User: The target is a rhodanese domain-containing protein from Pseudomonadota.

Target sequence: MELSFEERVAEAKAQVSAVSPHEASQTRQSNPEVLFIDPRDAESIEKTTGIIPGALNVALSTLSSEEDNALPNELADRTRSIIAACQGGPMGALAAYALKKRGYENVRFMDGGTQAWLEAGFETVR

Starting minibinder: SYESFRDYHAKVVRAYLAAGDVKHAAWTVEDLKYDAKMFGGTPRQIRAAVRVLRRELRAKARELQ

Predicted starting complex, target first:
């Protein structure tokens, strides 16, 4: 039986830790090696919130593929600290879980996504 | 599937509207609009779903005036 989108999001959130926008900002201040990723389509980023400065846009379809597709060099180190953030949160959780299933050891998602990031007073870029 | 993606977002929109939170409901409609293609939504399917939910947003906004 295939999981619905809601069930997939619930499974992902049970398996990966969330961070608030303030926790994510503090993490990057204390560990500049942390990589923010954004799993959205580029159009979604452009038409809605923009992207967190320095974040890498890697489509969720690429992260979820069972094929051994080349991931960006920024993701070559599976021990790297990664925080996934989408617009509202659910795709960030899916992206973080997809990376965890690929063997990434230190992956979290930002609760509330870039919308919550903006509400907390932080900036995005387009 | 697109259908479960759509239904999830519609559920979230309606929960925000029940709470009077038109702002986050509107953002959730935008999430659906721009992310649905990745989950298999065609332009026609997406427009239809967005139209329905935007009608609900407008009705709730009028109620709160």
């Amino acid at each position: 039986m295939e999981l619905s989108f809601e069930e997939r999001v619930a499974e992902a959130k049970a398996q990966v830790s969330a961070v608030s926008p303030h926790e994510a900002s503090q993490t990057r201040q204390s560990n500049p090696e942390v990589l923010f990723i954004d799993p959205r389509d580029a159009e979604s980023i452009e038409k809605t919130t923009g992207i967190i400065p320095g974040a890498l846009n890697v489509a969720l379809s690429t992260l979820s593929s069972e094929e051994d597709n080349a991931l960006p060099n920024e993701l070559a180190d599976r021990t790297r600290s990664i925080i996934a953030a989408c617009q509202g949160g659910p795709m960030g959780a899916l992206a973080a879980y997809a990376l965890k299933k690929r063997g990434y050891e230190n992956v979290r998602f930002m609760d509330g996504g870039t919308q919550a990031w903006l509400e907390a007073g932080f900036e995005t870029v387009r | 599937s697109y259908e479960s993606f759509r239904d999830y977002h519609a559920k979230v929109v309606r929960a925000y509207l029940a709470a009077g939170d038109v702002k986050h409901a509107a953002w959730t409609v935008e999430d659906l609009k721009y992310d649905a293609k990745m989950f298999g939504g065609t332009p026609r399917q997406i427009r239809a779903a967005v139209r329905v939910l935007r009608r609900e947003l407008r009705a709730k906004a009028r109620e709160l005036q």

All structures and outcomes here come from computer predictions, not laboratory measurements.

The first step is Y34F+F39A. Binder Tyr34 lies against target Glu43, Ser44, Lys47 and Thr48, and binder Phe39 against target Phe5, Leu60 and Met91. What happens?

Reply: Predicted binding is greatly reduced, and the starting design remains the template. The variant has no reliable placement on the target. Losing the Phe39 ring probably leaves a hydrophobic patch uncovered, though this pair cannot separate the two changes.

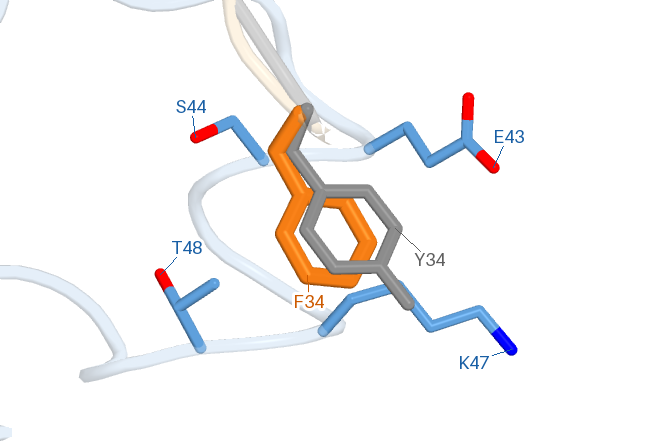
Y34F overlaid on the earlier pose, with the old side chain gray, the new one orange, and target Glu43, Ser44, Lys47 and Thr48 blue. Dashes in these pictures mark polar contacts in a single prediction; the description keeps to bonds found in a majority of the models.

User: What about D35V? Asp35, in the binder's second helix, hydrogen-bonds to target Ser44 and touches Met91.

Reply: Predicted affinity decreases, so the template stays. Valine still meets target Met91, but its hydrocarbon side chain cannot bond to Ser44, a likely cause. Binder Asp31 also loses its bond to target Gln87.

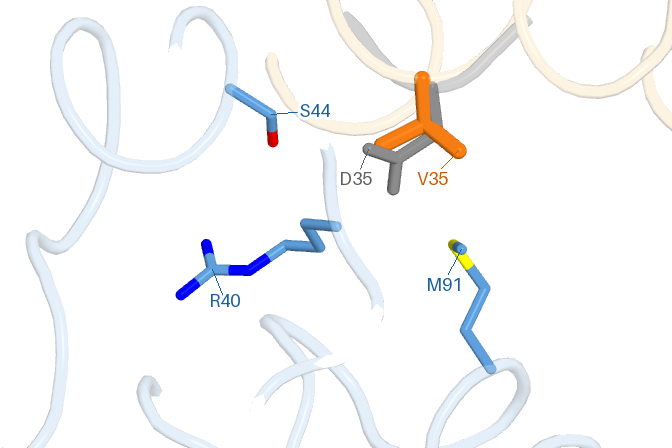
D35V beside target Arg40, Ser44 and Met91.

User: Next is S4T+D31S. Binder Ser4 touches target Ser4 and bonds to the Phe5 backbone, while binder Asp31 bonds to target Gln87.

Reply: The predicted effect is positive, and this becomes the template. Thr4 keeps serine's contacts, and Ser31 only grazes target Gln87, which now bonds to the backbone of binder Trp27. Binder Met38 also reaches target Ala59. The helix may settle better, but neither change can be credited alone.

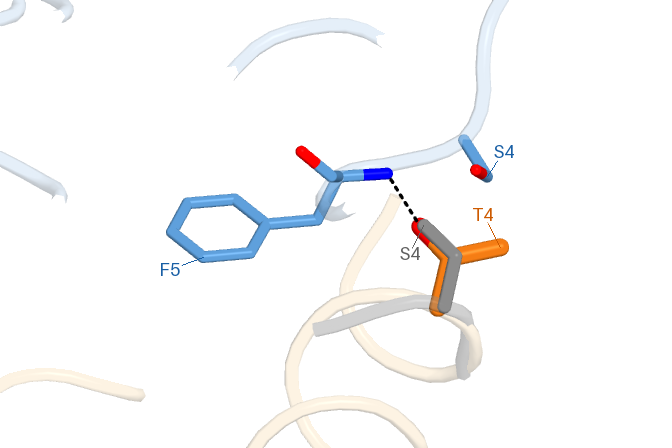
S4T beside target Ser4 and Phe5.

User: And W27R+D35Y? Besides that backbone bond, binder Trp27 rests on target Gln115 and Glu119. Binder Asp35 meets target Ser44 and Met91.

Reply: Predicted affinity falls sharply, so both changes are dropped. No dependable binding position emerges. Removing a broad ring at one site or crowding a small polar site with tyrosine could each be responsible.

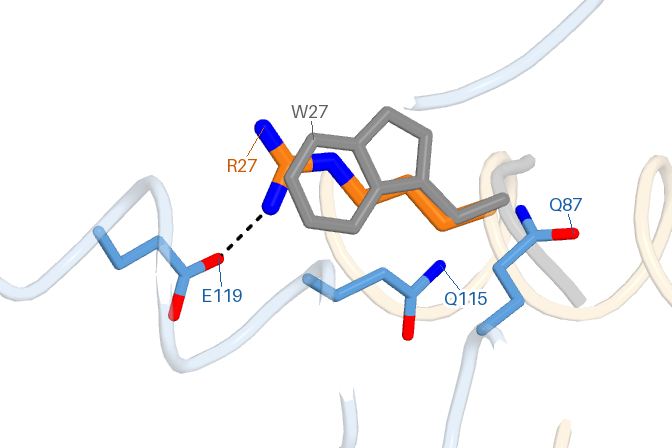
W27R beside target Gln87, Gln115 and Glu119.

User: How does F5R+F39Y fare? Both binder phenylalanines touch target Phe5, and Phe39 also covers Leu60 and Met91.

Reply: The predicted effect is strongly negative, and the template holds. The binder's placement becomes uncertain. Both changes bring polar groups to a greasy surface, which may be costly, but their shares are unknown.

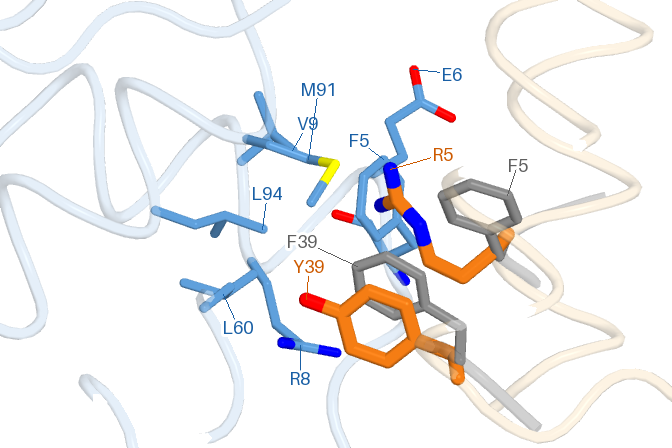
F39Y and F5R overlaid on the earlier pose, near target Phe5, Leu60 and Met91.

User: What does S1M do? Ser1, at the binder's tip, only brushes target Glu2.

Reply: Predicted binding is improved, and Met1 enters the template. It reaches target Phe5 and Arg8 and bonds through its backbone to Glu2, so the larger side chain plausibly secures this end. Farther away, binder Tyr16 gains a bond to target Gln115 and binder Trp27 shifts toward target Thr48, while both Trp27 and His24 of the binder lose target Glu119.

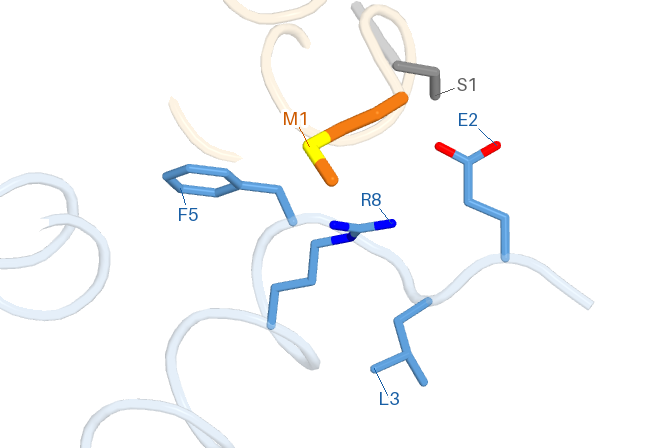
S1M beside target Glu2, Leu3, Phe5 and Arg8.

User: Now W27R alone? Binder Trp27 currently lies across target Thr48, Thr49, Gln115 and Leu118.

Reply: Predicted affinity decreases, so tryptophan stays. Arginine forms a salt bridge with target Glu119 and keeps Gln115, but leaves the threonines and Leu118. Binder Tyr16 and Glu30 lose contacts too. An exposed charge pair apparently cannot replace the ring's broad coverage.

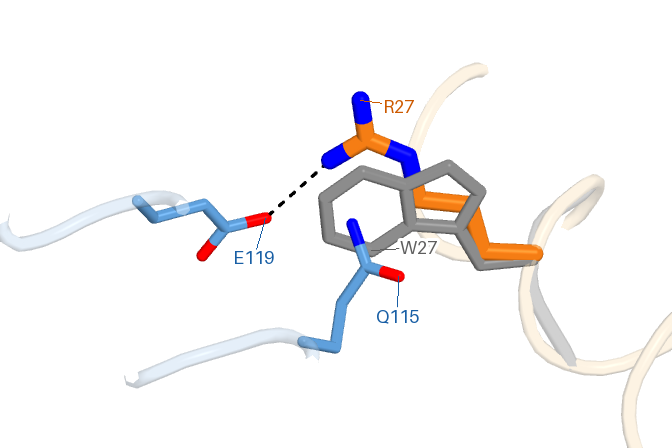
W27R near target Gln115 and Glu119, with the old binder overlaid on the new pose.

User: And W27R+D35E? Binder Trp27 has those same partners. Binder Asp35 touches target Arg40 and Met91 and bonds to Ser44 and the Asp41 backbone.

Reply: Predicted binding is greatly reduced, leaving the template as it is. Arg27 again pairs with target Glu119, but Glu35 retains only Met91. Since this fares worse than W27R alone, glutamate seems to add its own penalty, probably by being too long for aspartate's hydrogen bonds.

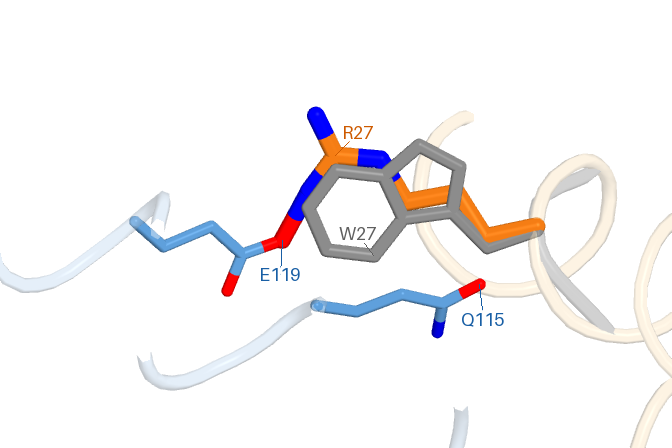
W27R near target Gln115 and Glu119, with the old binder superimposed on the new pose.

User: What about H24K? His24, in the binder's second helix, rests on target Gln115.

Reply: Predicted affinity increases, making this the template. Lysine keeps target Gln115 and adds a salt bridge to Glu119. That long, positive side chain likely helps by reaching the acid while binder Trp27 remains on the threonines.

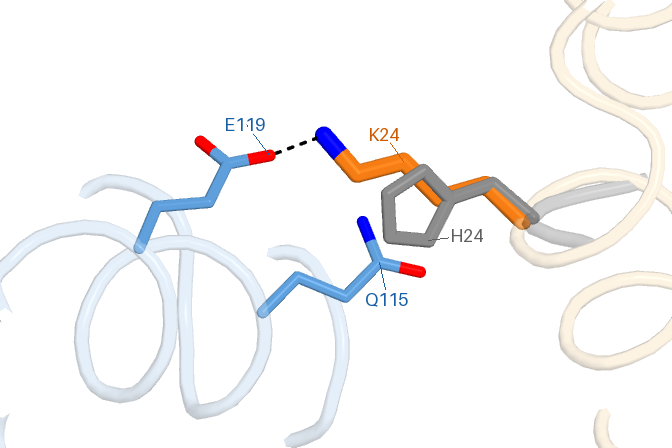
H24K beside target Gln115 and Glu119.

User: Next, Y8W. Tyr8, in the binder's first helix, sits against target Phe5, Glu6 and Pro90.

Reply: Predicted binding is essentially unchanged, and tyrosine is kept. Tryptophan meets the same residues, suggesting that either ring covers this patch adequately.

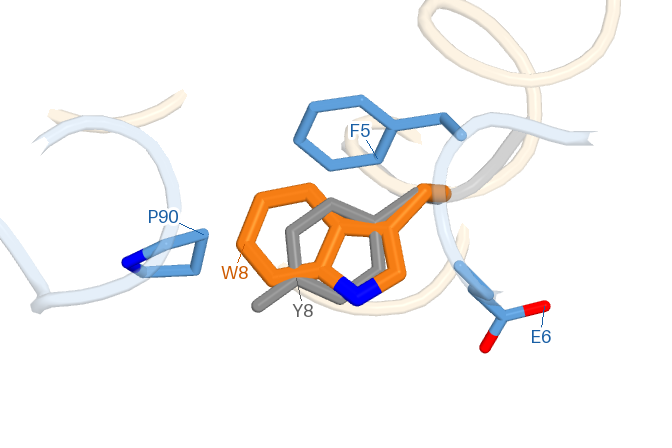
Y8W beside target Phe5, Glu6 and Pro90.

User: How about M1D+T28A? Binder Met1 touches target Phe5 and Arg8, and binder Thr28 skims target Gln87 and Gln115.

Reply: There is a large negative predicted effect, so neither is adopted. Neither new residue holds a steady contact, and binder Tyr16 and Lys24 lose target Gln115. Aspartate may suit the target's acidic first residues poorly, but T28A could also contribute.

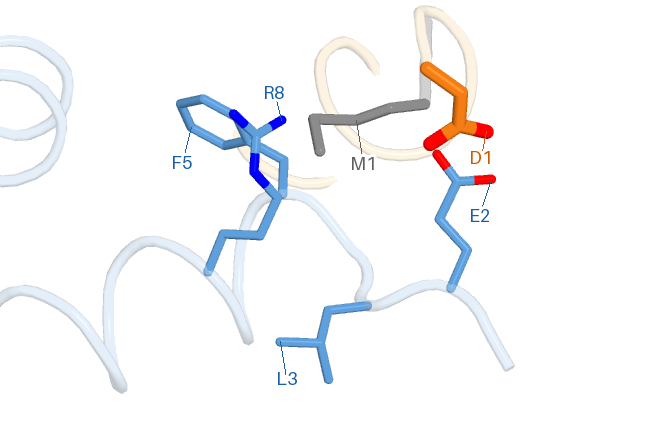
M1D beside target Glu2, Leu3, Phe5 and Arg8.

User: And T4V+Y34T? Binder Thr4 touches target Ser4 and bonds to the Phe5 backbone. Binder Tyr34 spans target Asp41, Glu43, Ser44 and Lys47.

Reply: Predicted binding is reduced, and the template stands. Val4 stays in contact but lacks the bonding hydroxyl, while Thr34 reaches only target Glu43 and Ser44. Either loss could matter.

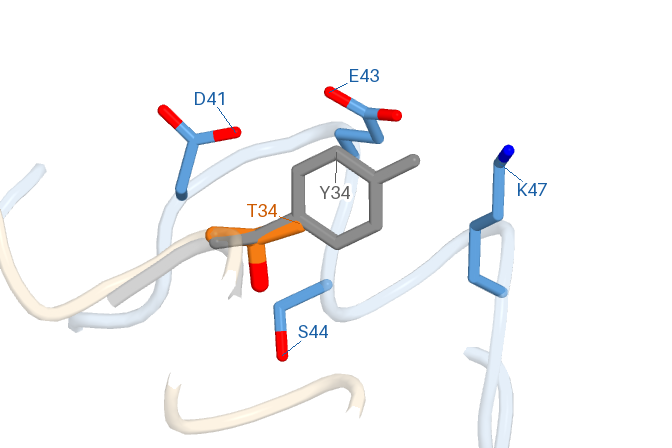
Y34T beside target Asp41, Glu43, Ser44 and Lys47.

User: What if Y34I alone replaces the binder ring over that same stretch?

Reply: Predicted affinity decreases, so Tyr34 remains. Isoleucine touches the same target residues, but binder Glu30 loses target Lys47 and Thr48, and binder Lys33 comes near the like-charged Lys47. A branched side chain may seat the helix less well than a flat ring.

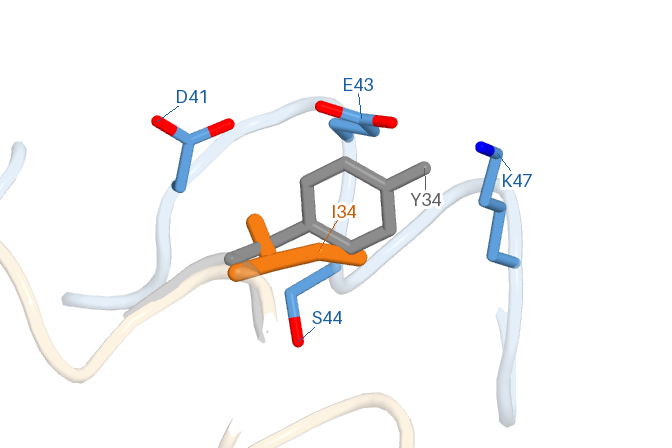
Y34I beside target Asp41, Glu43, Ser44 and Lys47.

User: What does M1Q do to the binder tip, where methionine meets target Phe5 and Arg8?

Reply: The predicted effect is neutral, and Met1 is retained. Glutamine hydrogen-bonds to target Arg8, which seems to offset the lost packing.

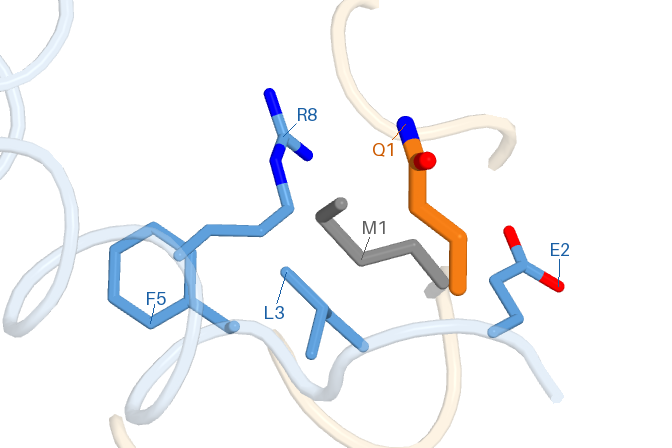
M1Q beside target Glu2, Leu3, Phe5 and Arg8.

User: And Y34F by itself, with binder Tyr34 still on target Asp41, Glu43, Ser44 and Lys47?

Reply: Predicted affinity is about the same, so the template keeps tyrosine. Phenylalanine preserves those contacts, implying that the ring matters more than the hydroxyl. This points to F39A as the trouble in the first step, although the template differed then.

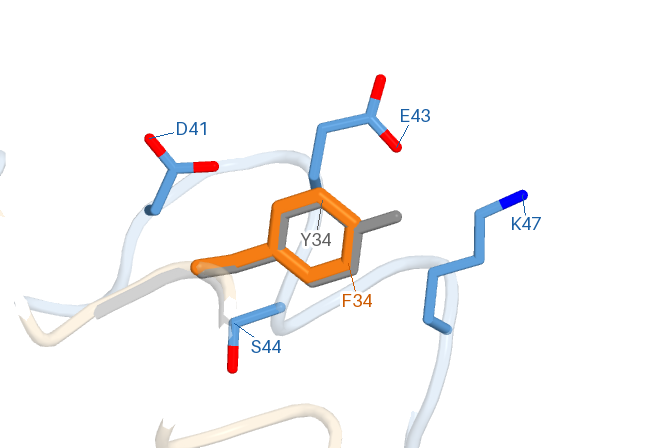
Y34F beside target Asp41, Glu43, Ser44 and Lys47.

User: Next is M1V+D35N. Binder Met1 touches target Phe5 and Arg8. Binder Asp35 bonds to target Ser44 and the Asp41 backbone, and touches Arg40 and Met91.

Reply: Predicted binding is effectively unchanged, and the pair is not taken up. Val1 meets target Ser4 and Arg8, with a backbone bond to Glu2. Asn35 keeps aspartate's hydrogen bonds, so size and bonding may count more than charge there, unless the changes offset each other.

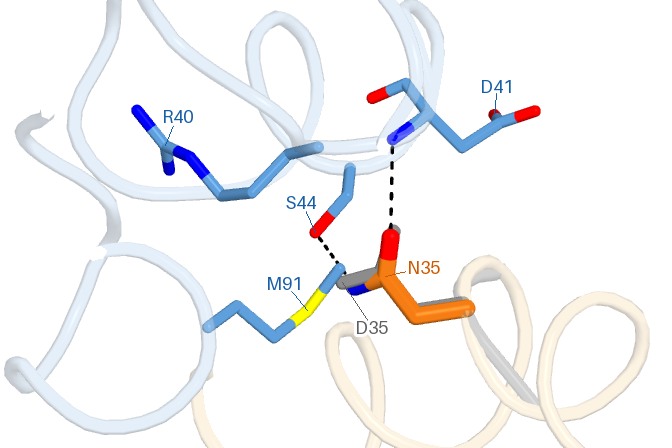
D35N beside target Arg40, Asp41, Ser44 and Met91.

User: What about T4L+D35W? Binder Thr4 bonds to the target's Phe5 backbone, and binder Asp35 to its Ser44 and Asp41.

Reply: Predicted affinity drops steeply, and both are discarded. Leu4 hardly reaches target Ser4. Trp35 presses against target Pro39, Arg40, Leu60, Cys86 and Met91, but the hydrogen bonds at both positions vanish, as does the salt bridge from binder Lys11 to target Glu6. The added bulk may displace the binder, though neither change is isolated.

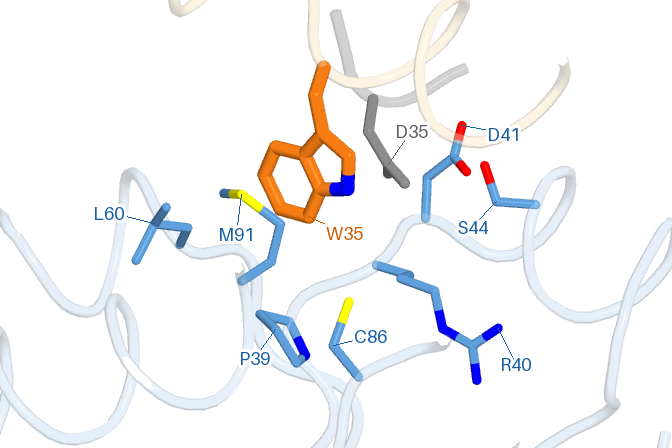
D35W beside target Pro39, Arg40, Asp41, Ser44, Leu60, Cys86 and Met91.

User: How does F5Y fare? Binder Phe5 lies against the target's own Phe5.

Reply: The predicted effect is negligible, so phenylalanine stays. Tyrosine keeps the ring contact, and its hydroxyl appears to be tolerated without adding anything.

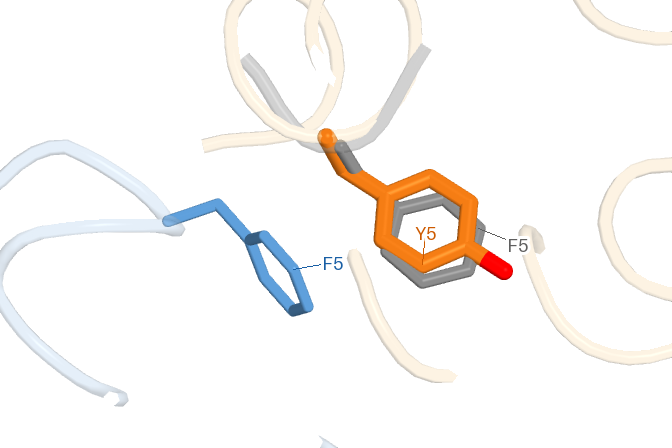
F5Y beside target Phe5.

User: And W27K? Binder Trp27 covers target Thr48, Thr49 and Gln115, and its backbone bonds to Gln87.

Reply: Predicted binding is greatly reduced, and the template is kept. Lysine retains target Gln87 and Gln115 but leaves both threonines, while binder Tyr16, Lys24 and Glu30 lose contacts. As with arginine, a slender charged chain seems unable to support this region as the ring does.

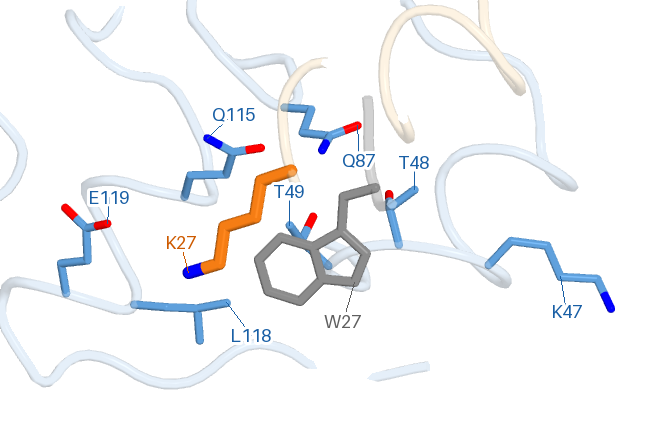
W27K near target Lys47, Thr48, Thr49, Gln87, Gln115, Leu118 and Glu119.

User: Which design comes out best, and what does this target want?

Reply: The best carries S1M+S4T+H24K+D31S, with a confidently modelled interface and predicted binding far above the start.

Final sequence: MYETFRDYHAKVVRAYLAAGDVKKAAWTVESLKYDAKMFGGTPRQIRAAVRVLRRELRAKARELQ

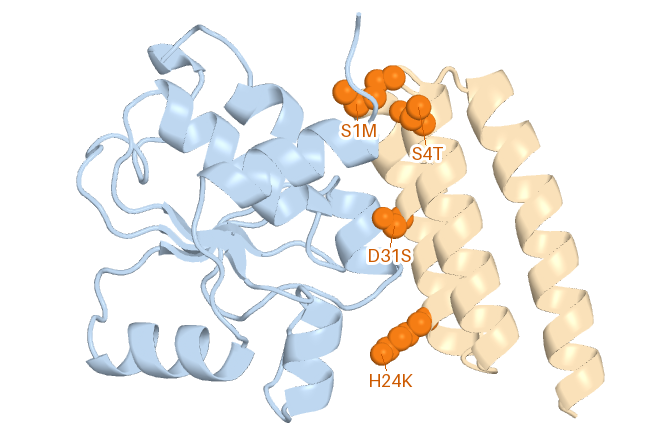
The whole final complex, with the target pale blue, the binder pale orange and the side chains that differ from the start as orange spheres.

The predictions favor rings at key binder positions: tryptophan at 27 over target Thr48, Thr49 and Gln115, and tyrosine or phenylalanine at 34 along target Asp41, Glu43, Ser44 and Lys47. Binder Met38 and Phe39 cover target Leu60 and Met91, though Met38 is never varied and Phe39 only in pairs. Around target Phe5, binder position 5 accepts phenylalanine or tyrosine, and 8 accepts tyrosine or tryptophan.

They also favor a short hydrogen-bonding residue at binder position 35, aspartate or probably asparagine, for target Ser44 and Asp41, and lysine at 24 for target Glu119. At binder position 1, methionine or glutamine reaches target Arg8. Thr4 with Ser31 is favored as a pair, and a hydroxyl at 4 appears worth keeping.

The predictions argue against arginine or lysine at binder position 27, branched side chains at 34, and hydrophobic or longer ones at 35. With less certainty, because the evidence comes from paired changes, they also disfavor aspartate at 1, arginine at 5, and alanine or tyrosine at 39.